# Editing a minibinder against Gordonia homocitrate synthase

The target is homocitrate synthase from Gordonia.

Target sequence: MTISESIRSHAGLISRGEVSPLKDVPFHGAADAPITRRVLAGGDLFPEAEKRVVAHEMRAVSAAARDYCEPHVHDCPEINILLSLDRLVYEITLGDEVYEVEAPASIYIPAGLVHSANVIEGSGFFVAIIETADYVAKPPPAQAS

Starting minibinder: MIEVVFVADGEPHRVSAASAEDAARLRRRLRARFLRLLRDGNRTVIFVTRTATLTVRRDADGRLRAEVRRHR

In silico complex, binder last:
């Protein structure tokens, strides 16, 4: 090991994430539920990263749909992951379809597909992997009959 | 075919299922929120459970029909 190697650190490659309340996210409102949201990659975290990663930690959410996430679209693909050591149920909108999904599950959301994701009940994690480091959400396109 | 009747907001909704087992799955899953989505938005509602996927949609004649696909 040289002195340059002992000076160089890889600590900047590790982050504990940044707490980011749901109410501050476009197309999201406040959730009256025990949910902690963290940005784990993207934004100011890992400037060279090409993806945005967000996690929601649910702690004993009661049995009720929470309409904090409004339908929206991205110009890039997104993957949602639902994981639980016990029980976690989500309401997922994909286009004109509404899904009630029990964990474990993954949801692939192509660019341009209208979607939303709201916890119904349980404990566990929702992880979103957005295929761009910058968060850009747009309203659904105007609906023609 | 078995017809299951759900009452939401004071109105009956009839959903046909292929079997008593499928009807029991419907009774455990459909709630007023989803019945309103089926009524108001002409949406398809899908329940993805650990063992089966239950799909509720409006068919061509306007009737609600449930289909169940069991997972391997």
């Amino acid at each position: 090991m040289t002195i340059s190697e002992s000076i160089r650190s890889h600590a900047g490659l590790i982050s504990r994430g940044e707490v980011s309340p749901l109410k501050d996210v476009p197309f999201h409102g406040a959730a009256d539920a025990p949910i902690t949201r963290r940005v784990l990659a993207g934004g100011d975290l890992f400037p060279e990263a090409e993806k945005r990663v967000v996690a929601h930690e649910m702690r004993a959410v009661s049995a009720a749909a929470r309409d904090y996430c409004e339908p929206h679209v991205h110009d890039c693909p997104e993957i949602n992951i639902l994981l639980s050591l016990d029980r976690l149920v989500y309401e997922i909108t994909l286009g004109d379809e509404v899904y009630e999904v029990e964990a474990p599950a993954s949801i692939y959301i192509p660019a341009g597909l209208v979607h939303s994701a709201n916890v119904i009940e349980g404990s566990g994690f929702f992880v979103a992997i957005i295929e761009t480091a910058d968060y850009v959400a747009k309203p659904p396109p105007a609906q023609a009959s | 075919m078995i017809e299951v009747v759900f009452v939401a907001d004071g109105e009956p909704h009839r959903v046909s299922a292929a079997s008593a087992e499928d009807a029991a799955r419907l009774r455990r899953r459909l709630r007023a929120r989803f019945l309103r989505l089926l009524r108001d938005g002409n949406r398809t509602v899908i329940f993805v459970t650990r063992t089966a996927t239950l799909t509720v949609r409006r068919d061509a004649d306007g009737r609600l029909r449930a289909e169940v696909r069991r997972h391997r």

All structures and outcomes here come from comparing computer predictions, and none is measured.

## I46Y

Binder Ile46, in strand 3, lies against target Glu97 and Tyr99 and pairs its backbone with Val98 and Glu100. What does a tyrosine do here?

Result: The variant is predicted to bind far more weakly than the starting design, which remains the reference, the best design so far. No reliable complex emerges. The ring may be too bulky to fit beside target Tyr99.

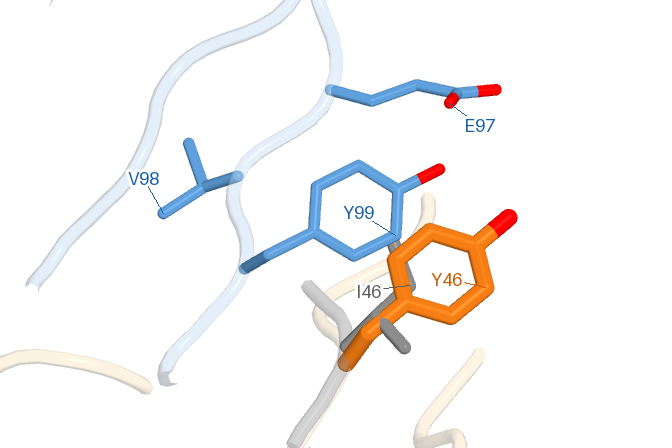
I46Y near target Glu97, Val98 and Tyr99, with the old side chain gray, the new one orange and target residues blue. Only one of the repeated predictions is pictured each time, with dashes for its possible hydrogen bonds; the description keeps to bonds found in a majority of the models.

## V48I

Further along strand 3, binder Val48 touches target Val101 and forms backbone hydrogen bonds with Glu100 and Glu102. Does one more carbon matter?

Result: Predicted binding is essentially unchanged, and the reference stays. Ile48 keeps these contacts and also reaches target Tyr99, while binder Arg50 gains a salt bridge to Glu102. The larger side chain seems to fit without adding any clear benefit.

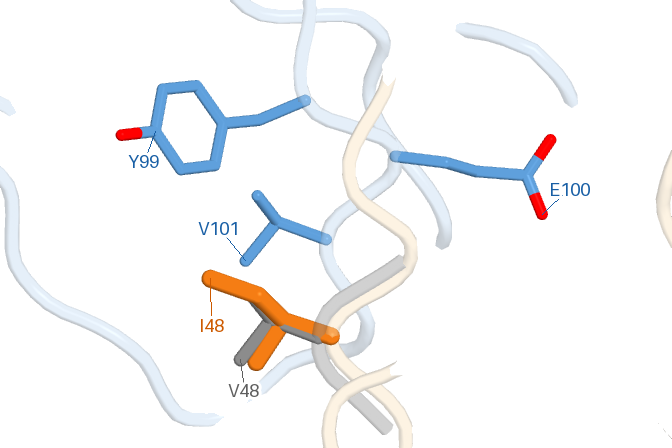
V48I beside target Tyr99, Glu100 and Val101.

## R33H/V48W

Binder Arg33, in helix 2, forms salt bridges with target Asp67 and Glu91, while binder Val48 rests on Val101. How do histidine and tryptophan fare in their places?

Result: The modelled interface deteriorates sharply, and the binder's placement becomes uncertain. Histidine is shorter and mostly neutral, and tryptophan could crowd the paired strands, so either edit may be responsible.

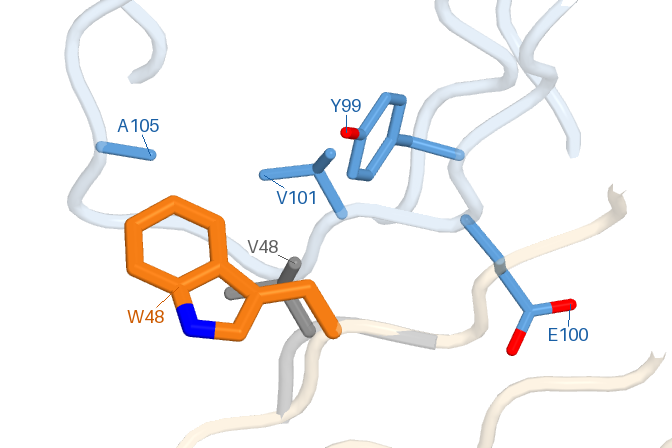
V48W among target Tyr99, Glu100, Val101 and Ala105.

## F47Y

Binder Phe47, in strand 3, leans on target Glu100. What follows from adding a hydroxyl to its ring?

Result: Predicted binding is reduced, with no dependable pose to inspect. One possibility is that the hydroxyl lacks room or a hydrogen-bonding partner.

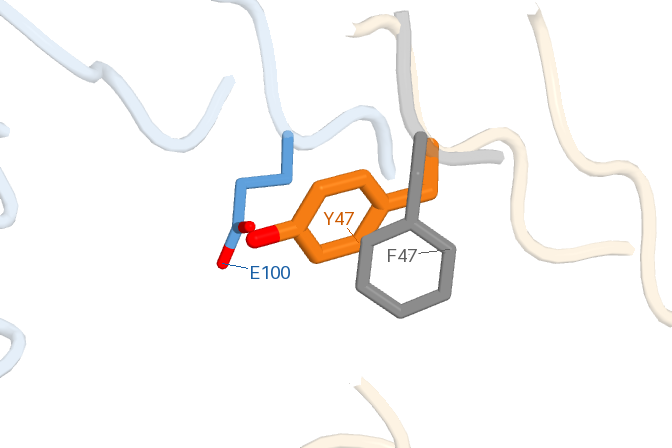
F47Y laid onto the reference's pose, next to target Glu100.

## L37Y

Binder Leu37 extends from helix 2 to touch target Val98. How does the interface respond to tyrosine?

Result: The variant is predicted to bind more tightly and becomes the reference. Tyr37 lies against target Glu91, Val98 and Glu100 and hydrogen-bonds to both glutamates. It probably suits this mixed patch because its ring covers nonpolar atoms while its hydroxyl reaches the carboxylates.

Nearby, binder Arg33 gains a salt bridge to target Glu100 and contact with Ile120, and binder Arg36 gains a salt bridge to Glu91. Binder Arg43 loses a hydrogen bond to the backbone of target Asp96, and binder Ile46 loses contact with Glu97.

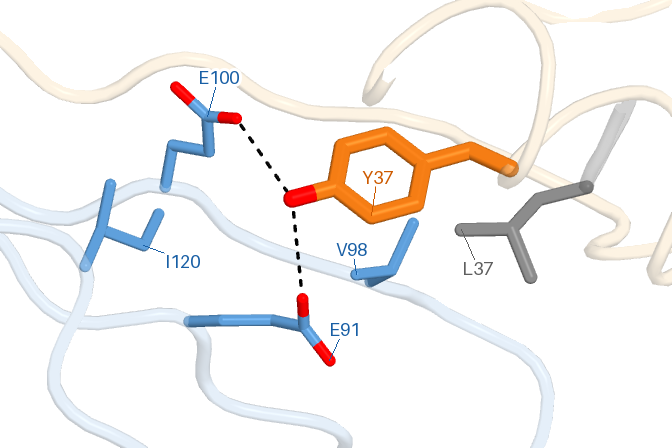
L37Y with target Glu91, Val98, Glu100 and Ile120.

## F47P

Binder Phe47 contacts target Glu100 and sits between two residues whose backbones pair with the target. What if it becomes proline?

Result: Predicted binding drops steeply, and no convincing complex forms. Proline has no amide hydrogen and restricts the backbone, so it likely distorts strand 3 as well as removing the aromatic contact.

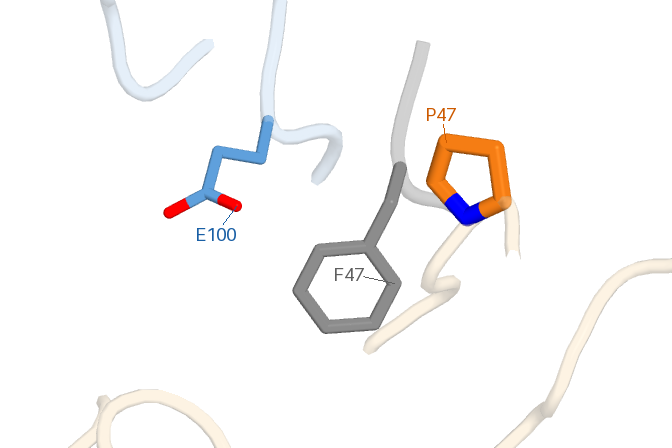
F47P opposite target Glu100.

## Y37F

Binder Tyr37 covers target Val98 and hydrogen-bonds to Glu91 and Glu100. What happens when phenylalanine supplies the ring alone?

Result: The variant is predicted to bind much more weakly, and its position on the target is unresolved. Only the hydroxyl is removed, which suggests that its bonds to the glutamates are central to tyrosine's advantage.

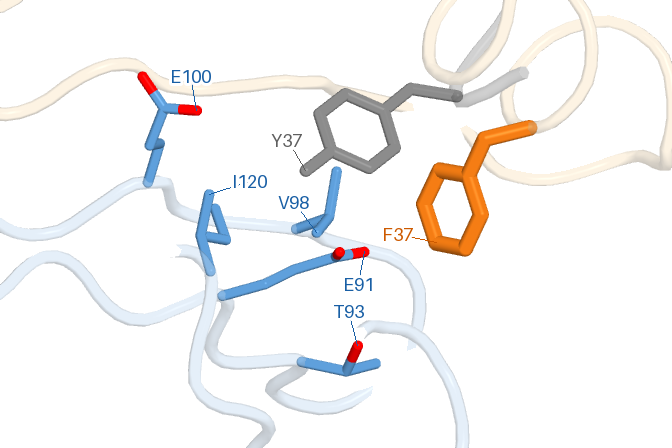
Y37F among target Glu91, Thr93, Val98, Glu100 and Ile120.

## I46M

Binder Ile46 now touches target Tyr99 and still pairs with Val98 and Glu100. How does methionine compare?

Result: The modelled interface deteriorates badly, leaving no trustworthy pose. A longer, more flexible side chain may be hard to accommodate where the two strands meet.

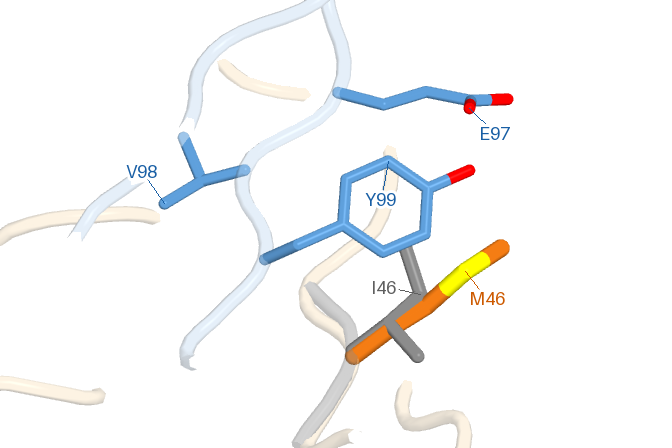
I46M alongside target Glu97, Val98 and Tyr99.

## R43K

Binder Arg43, in the loop before strand 3, meets target Asp96 through a backbone hydrogen bond, close packing and a salt bridge. What is the effect of lysine?

Result: Predicted binding is greatly reduced, and the binder cannot be placed reliably. The positive charge is kept, so arginine's reach or its broad guanidinium group may be what counts.

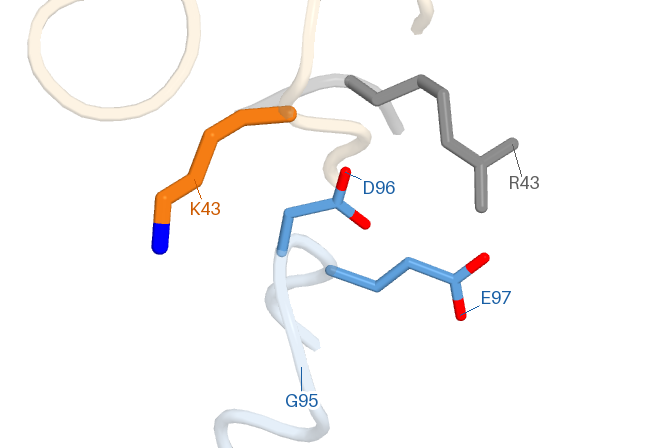
R43K near target Gly95, Asp96 and Glu97.

## F47V

The ring of binder Phe47 rests against target Glu100. What does the smaller, branched valine do there?

Result: The variant is predicted to bind far more weakly, with no well-defined pose. Valine generally suits strands, so lost packing by the ring is a likelier cause than backbone strain.

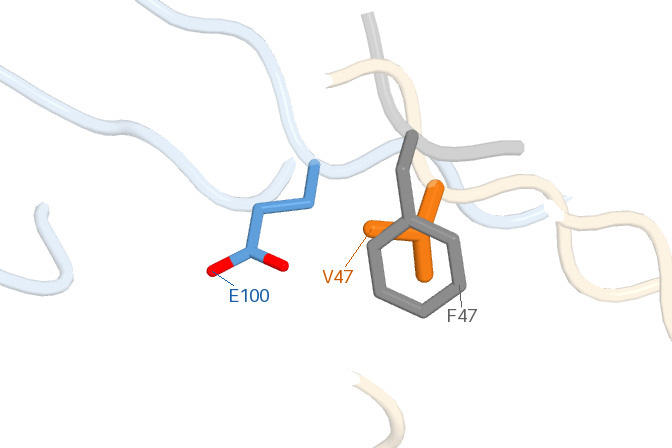
F47V beside target Glu100.

## T44V/R50Q

Binder Thr44, in strand 3, pairs its backbone with target Val98. Binder Arg50, in the loop beyond, hydrogen-bonds to the backbones of target Asp86 and Ala103. What comes of valine and glutamine together?

Result: The modelled interface deteriorates severely, and no credible arrangement is found. Glutamine may fall short of arginine's partners, but this variant cannot separate the two edits.

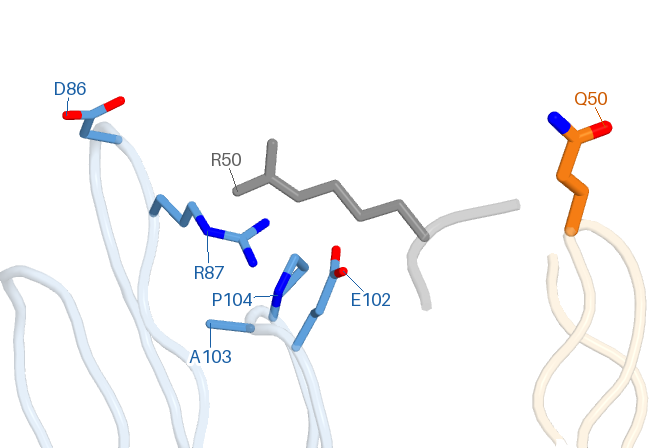
R50Q laid onto the reference's pose, with target Asp86, Arg87, Glu102, Ala103 and Pro104.

## R50T

Binder Arg50 reaches the target backbone at Asp86 and Ala103. What if it alone changes, to threonine?

Result: Predicted binding is strongly reduced. Thr50 makes no lasting contact and the binder shifts, losing the links from its Arg33 and Tyr37 to target Glu100 and from its Arg36 to Glu91. New contacts of binder Phe34 with target Val98 and binder Ile46 with Glu97 do not compensate. Arg50 appears to help hold the whole binder in position.

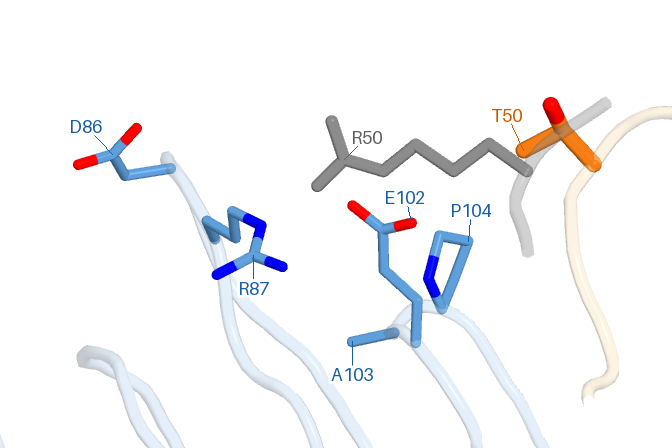
R50T near target Asp86, Arg87, Glu102, Ala103 and Pro104.

## V48I/R50Q

Binder Val48 sits on target Val101, and binder Arg50 bonds to Asp86 and Ala103. How does the design fare with isoleucine and glutamine?

Result: The variant is predicted to bind more weakly. Ile48 adds contact with target Tyr99, and Gln50 bonds only through its backbone, to Glu102. Binder Thr44 and Ile46 gain contacts with target Asp96 and Glu97, respectively, but the helix 2 arginines lose their recently gained links to Glu91, Glu100 and Ile120. R50Q is the likelier cause, since V48I alone is neutral in the starting design.

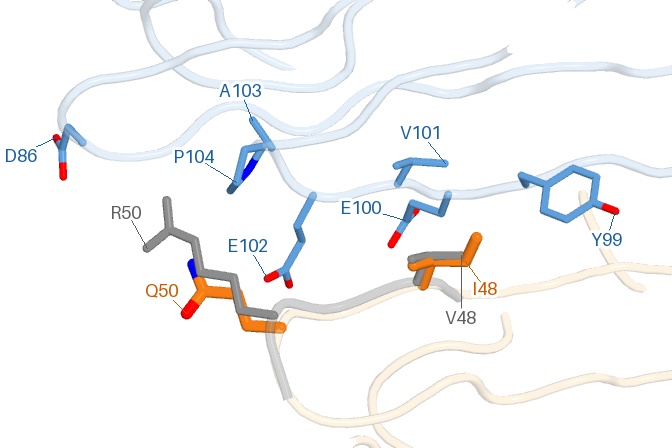
V48I/R50Q with target Asp86 and the stretch from Tyr99 to Pro104.

## T44V/I46A

Binder Thr44 pairs with target Val98, while binder Ile46 pairs with Val98 and Glu100 and touches Tyr99. What do valine at 44 and alanine at 46 bring?

Result: The modelled interface improves, and both edits join L37Y in the reference. Val44 adds packing against target Glu97, Ala46 still touches Tyr99, and their backbone bonds persist. Binder Asn42 gains contact with target Asp96, while binder Arg50 loses its bond to Asp86. A nonpolar side chain beside a small one may let the strands settle together, though neither edit is tested alone.

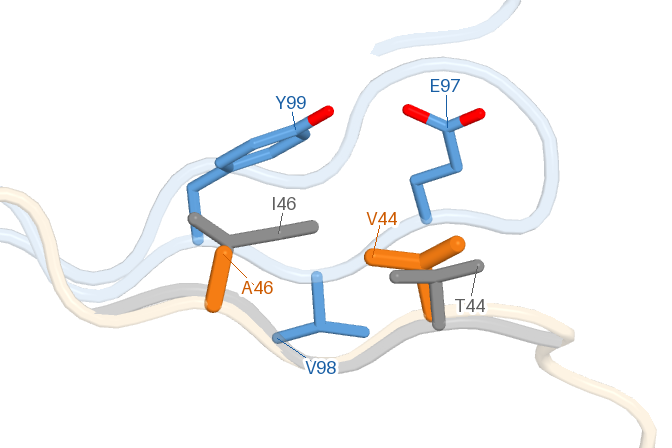
T44V/I46A across from target Glu97, Val98 and Tyr99.

## V45I

Binder Val45, in strand 3, only grazes target Val98. What changes with isoleucine?

Result: Predicted binding is improved, and V45I is carried into the reference. Ile45 now packs against target Val98. The extra carbon probably closes a small hydrophobic gap while preserving the branched shape that favors a strand.

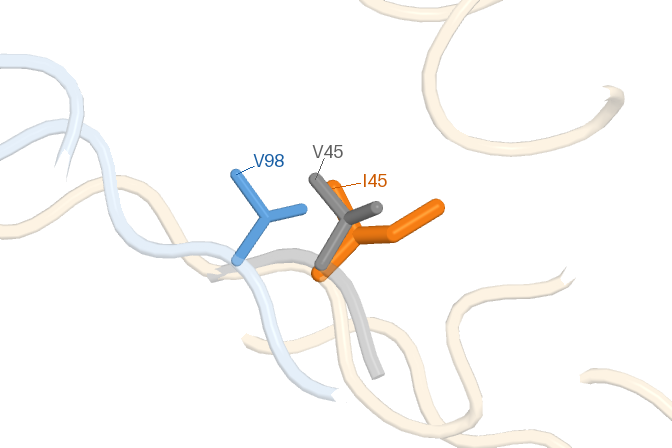
V45I next to target Val98.

## A46E/F47S

Binder Ala46 touches target Tyr99 within the paired strands, and binder Phe47 lies on Glu100. How do glutamate and serine behave here?

Result: The variant is predicted to bind much more weakly and has no reliable pose. Glutamate brings negative charge toward an acidic strand, and serine gives up the ring. Either could account for the loss.

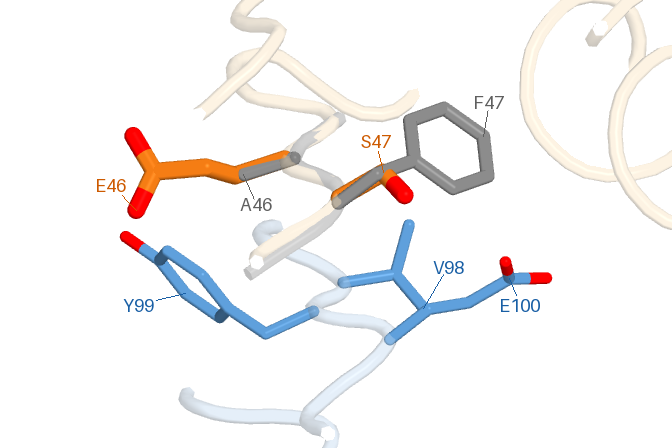
A46E/F47S facing target Val98, Tyr99 and Glu100.

## Y37F/R43K

Binder Tyr37 hydrogen-bonds to target Glu91 and Glu100, and binder Arg43 now forms salt bridges with both Asp96 and Glu97. What do phenylalanine and lysine do in this reference?

Result: Predicted binding is sharply reduced. Phe37 has no stable contact with the target, and Lys43 holds Asp96 but not Glu97, although binder Arg36 gains a salt bridge to target Asp67. Each edit is harmful alone in an earlier reference, so both plausibly contribute.

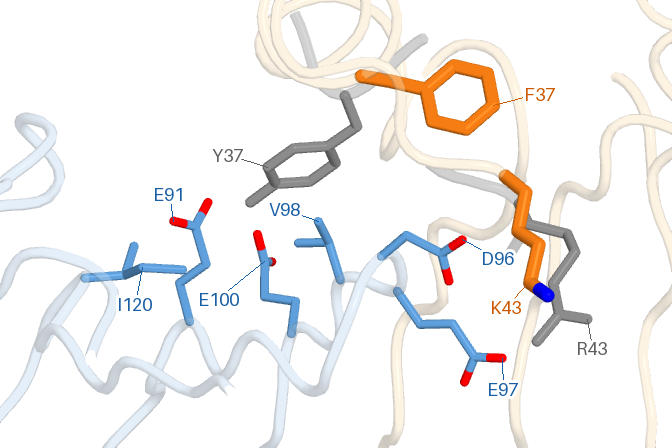
Y37F/R43K with target Glu91, Asp96, Glu97, Val98, Glu100 and Ile120.

## V48N/R50Y

Binder Val48 touches target Val101 and pairs with Glu100 and Glu102, while the backbone of binder Arg50 bonds to Glu102. What is the outcome with asparagine and tyrosine?

Result: The modelled interface deteriorates greatly, and the pose is uncertain. Polar asparagine may be a poor partner for target Val101, and tyrosine removes a positive charge near acidic residues. Their separate effects are unknown.

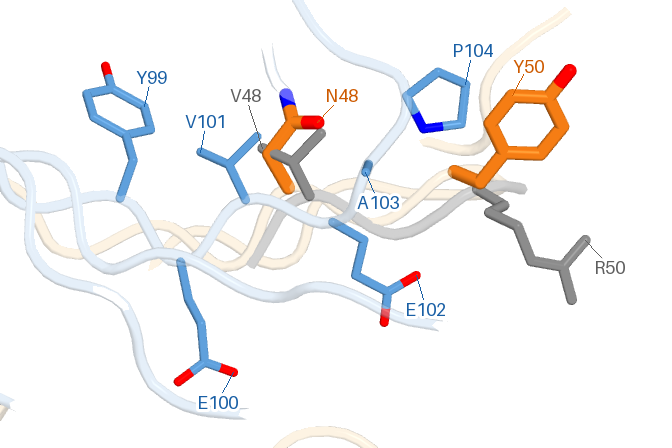
V48N/R50Y along the target from Tyr99 to Pro104.

## L37Y/T44V/V45I/I46A

The best design overall carries these four edits and is predicted to bind far more tightly than the start, with a confidently modelled interface.

Final minibinder: MIEVVFVADGEPHRVSAASAEDAARLRRRLRARFLRYLRDGNRVIAFVTRTATLTVRRDADGRLRAEVRRHR

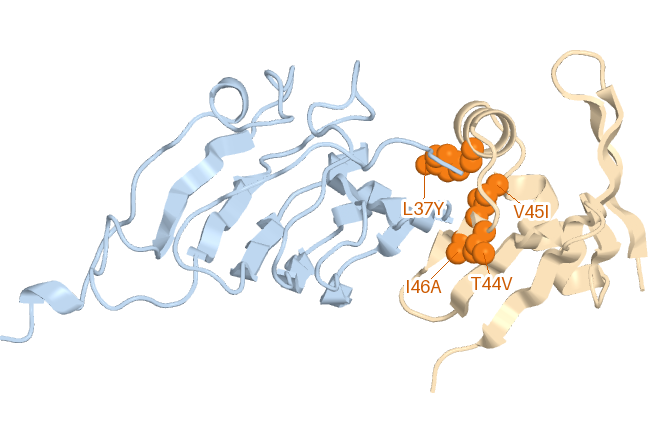
The whole final complex, with the target pale blue, the binder pale orange and the side chains that differ from the start as orange spheres.

What does this target want from a binder? The predictions favor a strand that pairs with the target's acidic stretch from Asp96 to Glu102, through the backbones of binder positions 43, 44, 46 and 48. Along it they favor closely fitted nonpolar side chains: Val44 together with Ala46 against target Glu97 and Tyr99, Ile45 against Val98, Phe47 against Glu100, and valine at 48 against Val101, where isoleucine also seems tolerated.

Around that strand, they favor partners for the target's carboxylates. Binder Tyr37 offers its hydroxyl to Glu91 and Glu100, while arginines at 33, 36 and 43 supply salt bridges. Binder Arg50 is also favored, although its single backbone contact in the final model does not explain why.

The predictions argue against tyrosine or methionine at 46, removing the hydroxyl at 37, and replacing Phe47, Arg43 or Arg50. Even edits as conservative as F47Y and R43K reduce predicted binding.